Researcher: The target is an SgrR family transcriptional regulator from Bacillaceae, or possibly one domain of it: MMRYGTYYLQLCDLFSTEDLIEVPLTRLAEEWKITTRYAKKIIQELHKQQIIEWTPGRGRGNLSKLRLLYDKHEVVIGLAKEHVRKRKIQEAFSVIQTHAPEVKENFVDWLSDPSL

The starting binder is a nanobody of 126 residues: QVQLVESGGGPVEAGGSLRLSCAASGRTTDIYGMAWFRQAPGKEREFLSVLRRYSGRISIADSVKGRFTMSRDPAKITVYLQMNGLKPEDTAVYYCAAITELGPYLASDPRAYSDWGQGTQVTVSS

The predicted pose of the binder on its target:
Amino acid sequence: MMRYGTYYLQLCDLFSTEDLIEVPLTRLAEEWKITTRYAKKIIQELHKQQIIEWTPGRGRGNLSKLRLLYDKHEVVIGLAKEHVRKRKIQEAFSVIQTHAPEVKENFVDWLSDPSL
Amino acid sequence: QVQLVESGGGPVEAGGSLRLSCAASGRTTDIYGMAWFRQAPGKEREFLSVLRRYSGRISIADSVKGRFTMSRDPAKITVYLQMNGLKPEDTAVYYCAAITELGPYLASDPRAYSDWGQGTQVTVSS
């Protein structure tokens, strides 16, 4: 299960096409309406799970360098598939409806694949 | 499990063009992306290009940008690699690969790919 998947989806929305993102953690904290300490915890966990690459900021107002390893639609589908594996079908559709309803048909195709 | 079949390789003169195809079958609904790699004798596999299924985004390696382009057939699970201005150093086995599980590797890393084709030989003569 991807911890902090909602925060990752917000990173995708904020920096959708950037190959390398340079952003201070204070800006992320402001966007997420949380403390900078908690924003750092989220980034550390995403990095630990290798969902992002992260180089902590130093000497430039704490500007972090990030690389997002998955696009938004991949993350939404991946999270929904994890919910199905845990027999949480309602939660799977909720993730899709909340974050990327446009991939619903792709997800239904996957769910209906008889080779499952 | 996804099966991948490349085609379109062969001999070609320097400066020429080839179009490679890769058709996917099996559990193709599991695919997150499809990519092209190549491997010259004595070298490691080199990332060339990846197409992301859900966004449609294509990324291409700087080393071949401007000469190689990737595309897909909207009606099939098939991707193409158009190679123009071919040089003898492009001689290699060209592989199609698929991402079917999200893992800890960048798309440029061969370890990101769970399924591979058998490869198609491209030989560029001078």

Where does it sit on the target?

Modeller: Every structure and binding outcome here comes from computation, not measurement. Numbering runs sequentially along each chain, without an antibody scheme.

The site centres on a target helix carrying His73, Glu74, Ile77 and Lys81, and the loop before it. In the binder's CDR1, Tyr32 lies against that helix, while Arg27, Thr29 and Asp30 reach the target's C-terminal stretch, Trp110 to Leu116. In CDR2, Arg52 pairs with target Glu74, Tyr54 rests on the helix, and Ser55 hydrogen-bonds to target Asp71. CDR3 covers target Leu69 and Tyr70.

Researcher: With Tyr54Thr in CDR2, would you call the mutant a stronger or weaker binder?

Modeller: Far weaker, by prediction. Tyr54 lies against target His73, Ile77 and Asn106, spanning two helices. Threonine keeps a hydroxyl but probably lacks the reach and broad face to cover that patch. The mutant has no reliable placement on the target, and the starting design stays the running best.

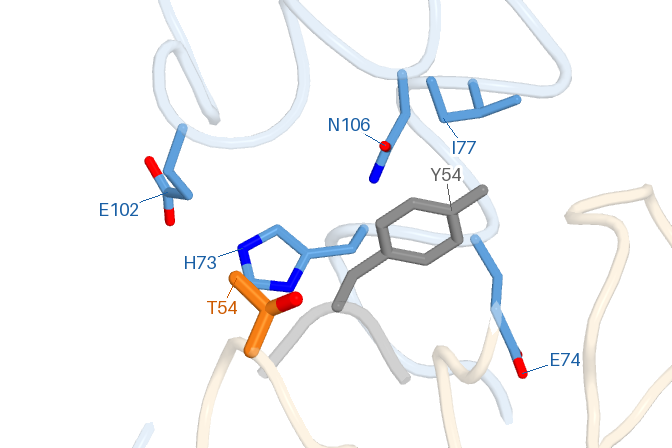
Tyr54Thr is shown with the old side chain in gray, the new one in orange, and target residues including His73, Ile77 and Asn106 in blue. These views use one predicted model apiece and draw its polar contacts as dashes; the text counts only contacts that most of the models share.

Researcher: Does Asp30Gly in CDR1 make the binder stickier?

Modeller: No, it is predicted to be less sticky. Asp30 hydrogen-bonds to target Trp110, whose indole NH suits a carboxylate. Glycine removes that acceptor and may loosen the loop, though the mutant's position is too uncertain to tell. Asp30 stays.

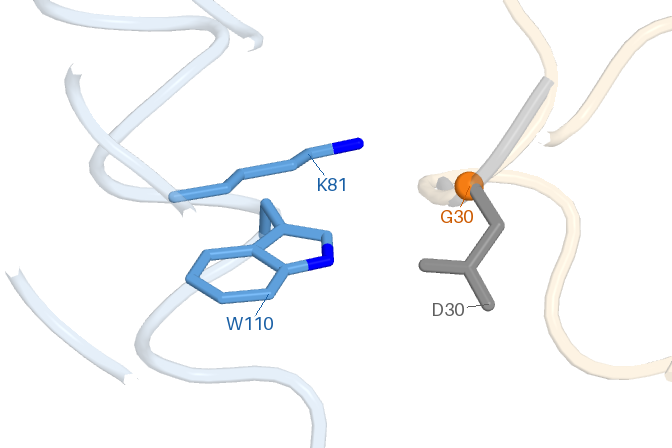
Asp30Gly is laid onto the earlier design's pose, beside target Lys81 and Trp110.

Researcher: Would Ser55His in CDR2 be a step backward?

Modeller: Yes, predicted binding worsens sharply. Serine's small hydroxyl hydrogen-bonds to target Asp71, just before the helix. With histidine, no dependable binding arrangement emerges. The ring may be too bulky for such a close approach, and Ser55 is kept.

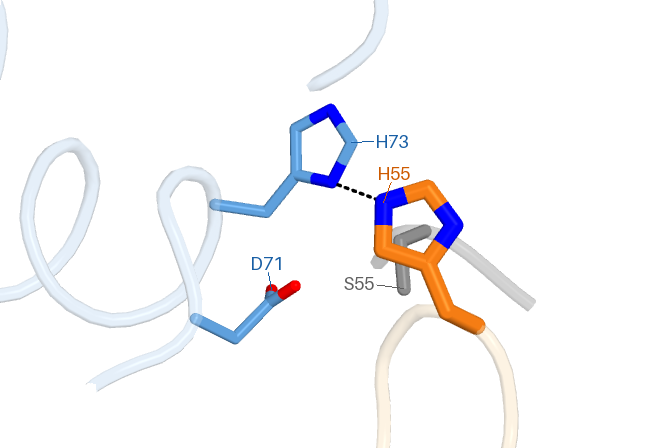
Ser55His appears with target Asp71 and His73.

Researcher: Gain, loss or no change from Leu106Pro in CDR3?

Modeller: A predicted gain, and this mutant becomes the running best. Leucine rests on target Leu69, whereas proline has no consistent partner, and the binder shifts. Arg52 gains a salt bridge to target Asp71, and Tyr54 gains contact with target Val103 and a backbone hydrogen bond with Asn106. Meanwhile Arg27 stops resting on target Ser115, and Thr29 leaves target Trp110 and Asp113. Proline restricts the backbone, so the benefit plausibly comes from a loop shape that seats CDR2 better.

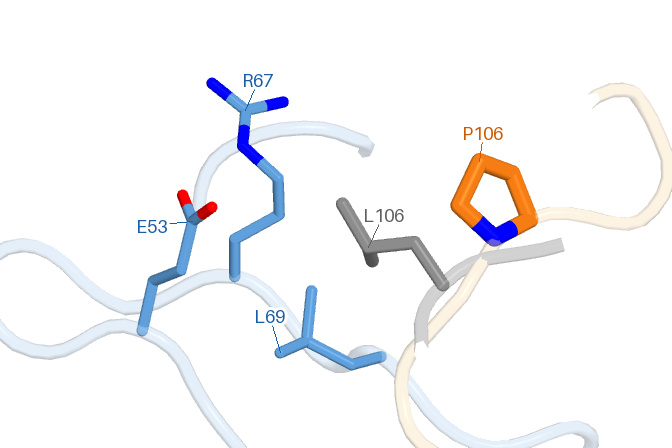
Leu106Pro appears with target Glu53, Arg67 and Leu69.

Researcher: True or false: Tyr54Asp makes it a weaker binder.

Modeller: True, it is expected to be much weaker. In the running best, Tyr54 touches target Ile77, Val103 and Asn106 and hydrogen-bonds to Lys81. Aspartate might seem a partner for that lysine, but the mutant cannot be placed with confidence. Both short replacements fare badly, suggesting that the large aromatic ring matters. Tyr54 remains.

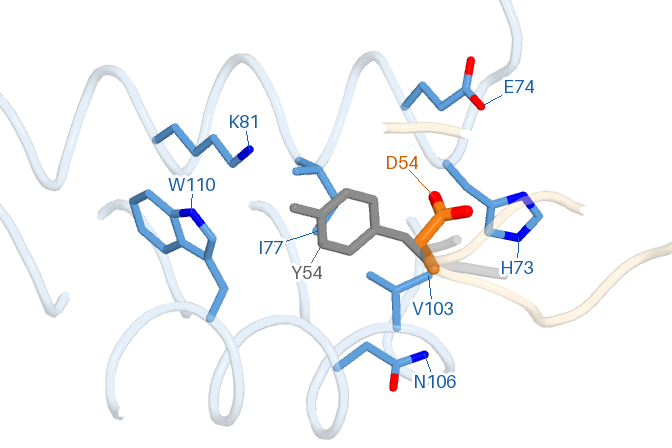
Tyr54Asp is laid onto the earlier design's pose, near target Ile77, Lys81, Val103 and Asn106.

Researcher: Does Arg52Gly in CDR2 weaken the interaction?

Modeller: Yes, it greatly weakens the modelled interaction. Arg52 forms salt bridges with target Asp71 and Glu74, its positive guanidinium group serving both carboxylates. Glycine offers neither charge nor reach, which probably explains why the mutant finds no convincing fit. The arginine is retained.

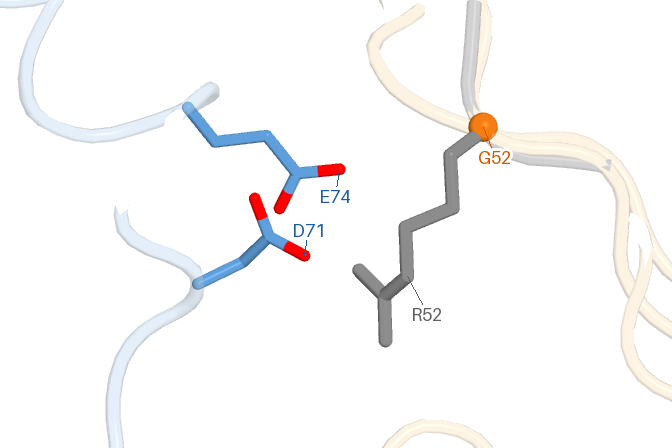
Arg52Gly is laid onto the earlier design's pose, beside target Asp71 and Glu74.

Researcher: If Ser55Ile is made, is the result a stronger or weaker binder?

Modeller: Far weaker in the prediction, so serine stays. In the running best, Ser55 sits against target His73, while the mutant's contacts cannot be trusted. Isoleucine is branched and nonpolar, quite unlike histidine, but both are larger than serine and lack its hydroxyl. I infer that this spot prefers something small and polar.

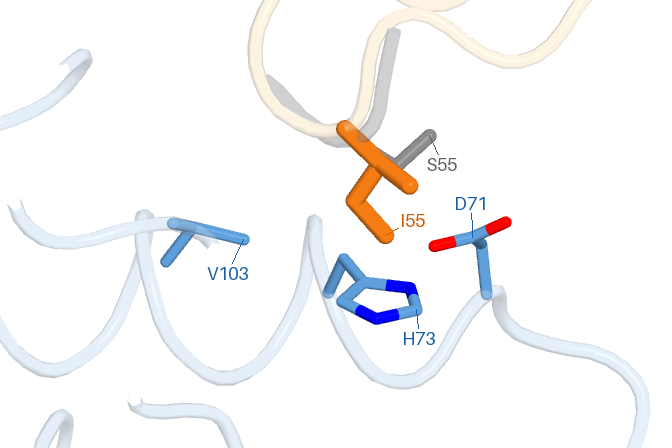
Ser55Ile is laid onto the earlier design's pose, near target Asp71, His73 and Val103.

Researcher: Does Tyr32Gly in CDR1 make it stickier to the target?

Modeller: No, it is computed to be less sticky. The tyrosine lies across target Glu74 and Ile77, whereas glycine only grazes Glu74. Losing the ring presumably leaves that face of the helix uncovered, and the edit is dropped.

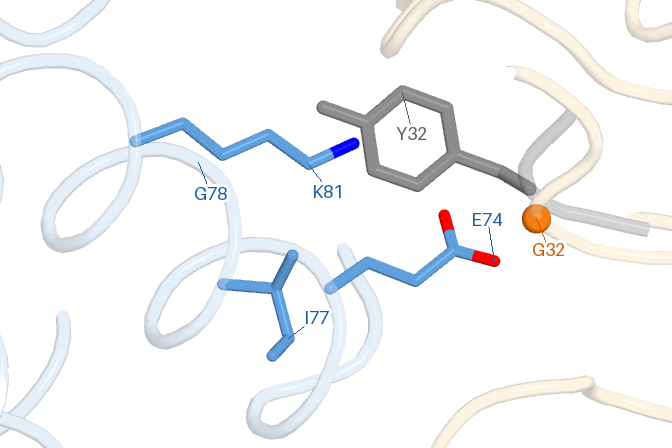
Tyr32Gly appears with target Glu74, Ile77, Gly78 and Lys81.

Researcher: Would Thr29Gly, in the same loop, be a step backward?

Modeller: No, a predicted step forward. Thr29 leans on Leu116 at the target's very end. Gly29 instead makes backbone hydrogen bonds to target Lys81 and Trp110. Removing the branched side chain probably lets the main chain turn or approach closely enough to meet those donors. The running best now carries Thr29Gly and Leu106Pro.

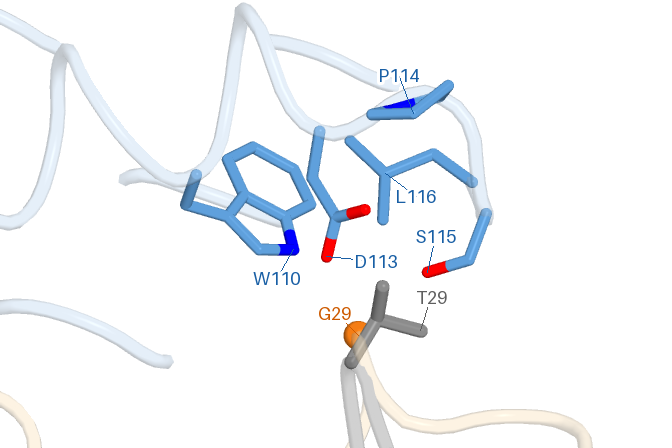
Thr29Gly appears with target Trp110, Asp113, Ser115 and Leu116.

Researcher: Gain, loss or no change from Tyr105Gly in CDR3?

Modeller: A loss in predicted binding, so the running best is unchanged. Tyr105 has no lasting contact with the target, and glycine merely brushes target Leu69. The binder's own Ile77, in the framework, also gains contact with target Leu116. These contacts do not explain the loss.

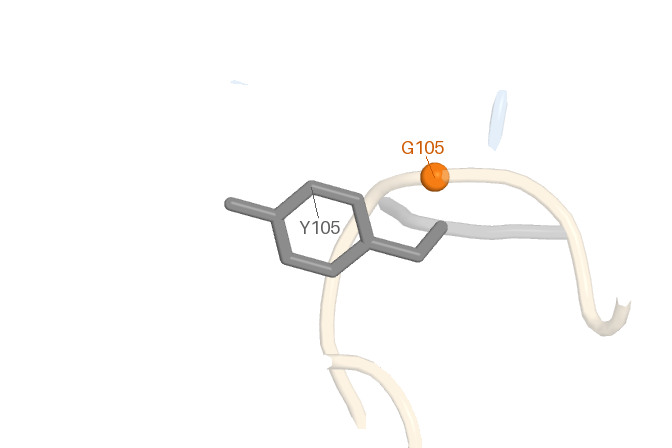
Tyr105Gly is shown with no target residue close enough to draw.

Researcher: True or false: Pro104Gly, next door, makes it a weaker binder.

Modeller: True, it is predicted to be far weaker. The proline ring nestles against target Gln50, Leu69 and Tyr70. Glycine trades that for a hydrogen bond between its backbone and that of target Gln49, and the binder moves. Tyr32 gains contact with target Gly78, while Ser55 and the Gly103 backbone gain hydrogen bonds to target Asp71 and Tyr70, respectively. However, Arg52 loses its salt bridge to Asp71, and Tyr54 its backbone bond with target Asn106. The losses apparently outweigh the gains, and this mutant is set aside.

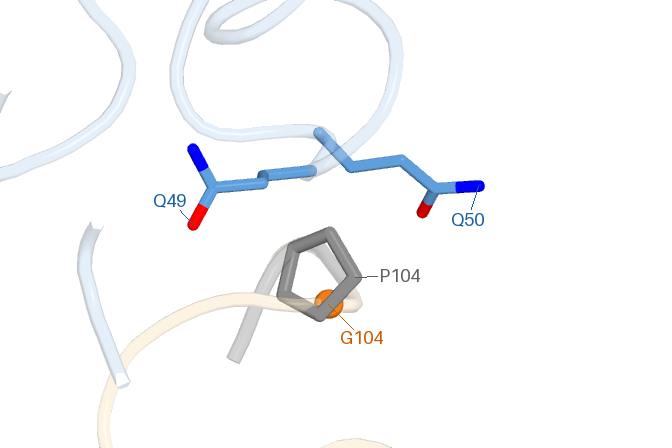
Pro104Gly is shown with the old binder laid onto the new pose, beside target Gln49 and Gln50.

Researcher: Do Gly33Leu in CDR1 and Leu102Ile and Tyr105Gly in CDR3, made together, weaken the interaction?

Modeller: No, the modelled interaction tightens, and all three join the running best. Gly33 has no regular partner, but leucine reaches target Tyr70, a good match for a nonpolar side chain. Leu102 touches target Tyr70, Glu74 and Val75; isoleucine keeps the first two and exchanges Val75 for Met2 and Ile51. Gly105, unlike the tyrosine, engages the target, hydrogen-bonding through its backbone to Tyr70 and the main chain of Gln50.

The binder also repositions. Arg52 swaps target Glu74 for Glu18 as a salt-bridge partner, Arg53 gains a backbone hydrogen bond to Glu74, and Tyr32 meets target Gly78. Gly29 loses its bond to target Trp110, and Tyr54 its bond to target Lys81. No single edit can take the credit. Tyr105Gly is unfavorable alone, so it may either depend on its companions or be carried by them.

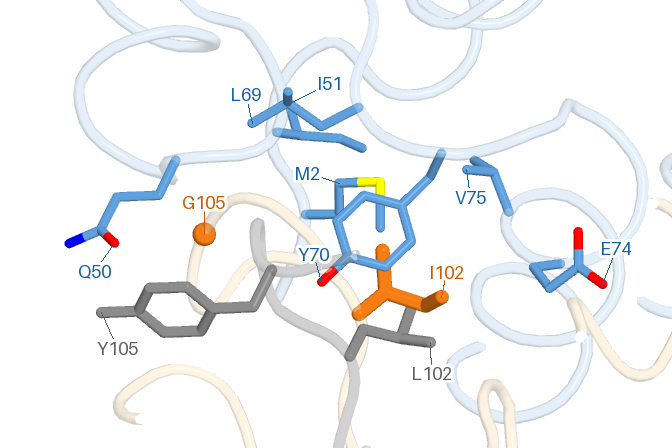
Leu102Ile and Tyr105Gly appear with target Met2, Gln50, Ile51, Tyr70, Glu74 and Val75.

Researcher: If Pro104Gly is made on this running best, would you call the result stronger or weaker?

Modeller: Stronger, according to the prediction, and it is carried forward. Here Pro104 only skims target Gln50 and Tyr70, so there is little packing to lose. Glycine lightly touches those residues and Gln49, while the binder's neighboring Gly103 gains a backbone hydrogen bond to Tyr70. The opposite outcomes suggest that flexibility pays here only once the proline ring has stopped providing close contact.

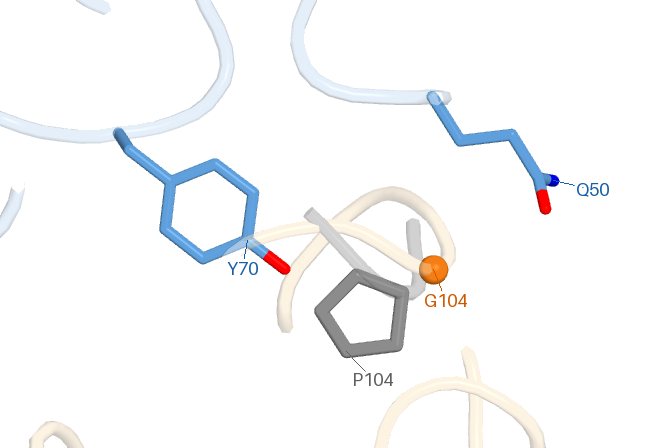
Pro104Gly appears with target Gln50 and Tyr70.

Researcher: Does Gly103Phe in CDR3 make the binder stickier?

Modeller: No, it is expected to be less sticky. Phenylalanine reaches target Met2 and Gln49, but the backbone hydrogen bond to target Tyr70 disappears. That bond may need a conformation that glycine adopts more easily, and the added ring does not seem to compensate. Gly103 stays.

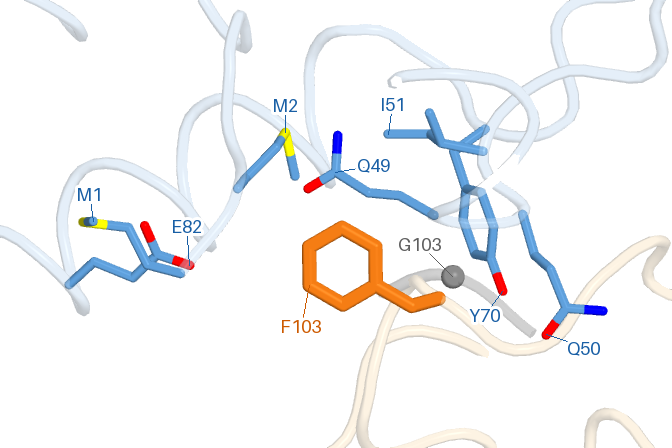
Gly103Phe appears with target Met2, Gln49, Gln50 and Tyr70.

Researcher: Would Tyr32Asp and Leu33Lys in CDR1, with Ile102Val in CDR3, be a step backward?

Modeller: Yes, computed binding worsens greatly, and none is kept. Tyr32 covers target Glu74, Ile77 and Gly78 and hydrogen-bonds to Lys81; aspartate touches only Glu74, bringing like charges together. Lys33 makes a salt bridge with Glu74 but gives up leucine's contact with target Tyr70. The shorter Val102 retains target Met2, Tyr70 and Glu74 but loses Val75, which isoleucine reaches in the running best.

Elsewhere, Asp30 and the Gly104 backbone gain hydrogen bonds to target Trp110 and Tyr70, respectively, while backbone bonds vanish from Gly29 to target Lys81 and from Arg53 and Tyr54 to Glu74. Repulsion and lost packing are plausible causes, but the edits cannot be judged separately.

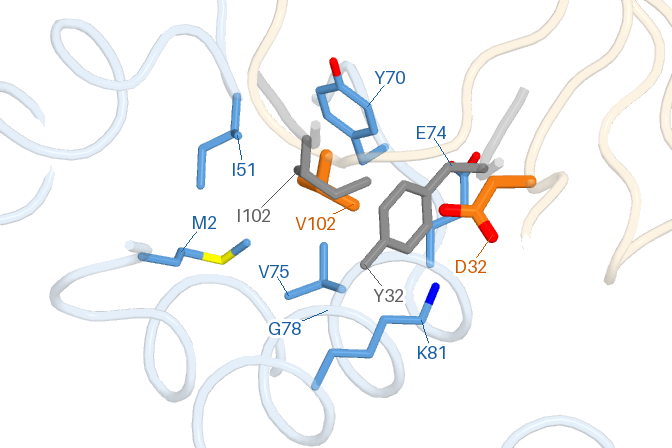
Ile102Val and Tyr32Asp appear with target Met2, Tyr70, Glu74, Val75, Gly78 and Lys81.

Researcher: Which design is best overall?

Modeller: The one combining Thr29Gly, Gly33Leu, Leu102Ile, Pro104Gly, Tyr105Gly and Leu106Pro. It is predicted to bind far better than the start, with a confidently modelled interface. Its sequence is: QVQLVESGGGPVEAGGSLRLSCAASGRTGDIYLMAWFRQAPGKEREFLSVLRRYSGRISIADSVKGRFTMSRDPAKITVYLQMNGLKPEDTAVYYCAAITEIGGGPASDPRAYSDWGQGTQVTVSS

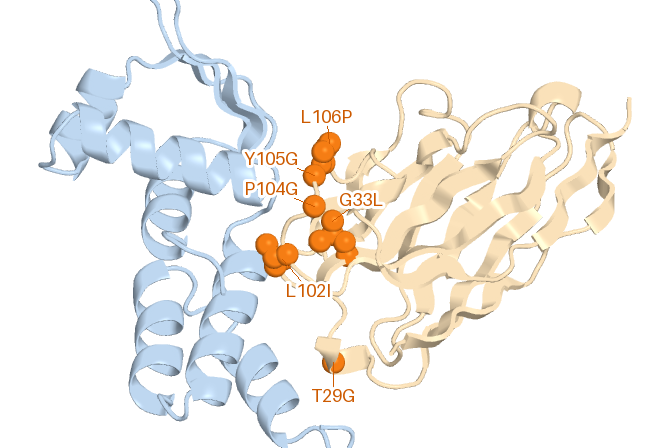
The whole final complex shows the target in pale blue and the binder in pale orange, with side chains that differ from the start as orange spheres.

Researcher: What does this target want from a binder?

Modeller: The predictions favor aromatic rings at binder positions 32 and 54, covering the target helix around Glu74 and Ile77. They favor positive charge facing target Glu18 and Asp71, supplied by Arg52 and the unedited Arg57, with a small polar serine at 55. In the best design, nonpolar Leu33 and Ile102 meet target Tyr70, though their separate contributions are unknown, and Pro106 rests on target Leu69. Glycines at 29, 103 and 105 offer backbone hydrogen bonds to target Lys81, Tyr70 and Gln50.

The predictions argue against shrinking Tyr32 or Tyr54, stripping the side chain from Arg52 or Asp30, adding bulk at 55 or 103, and probably placing an acid beside target Glu74. Glycine at 104 or 105 is conditional: it features in a favored design only alongside Leu33 and Ile102, with the binder repositioned.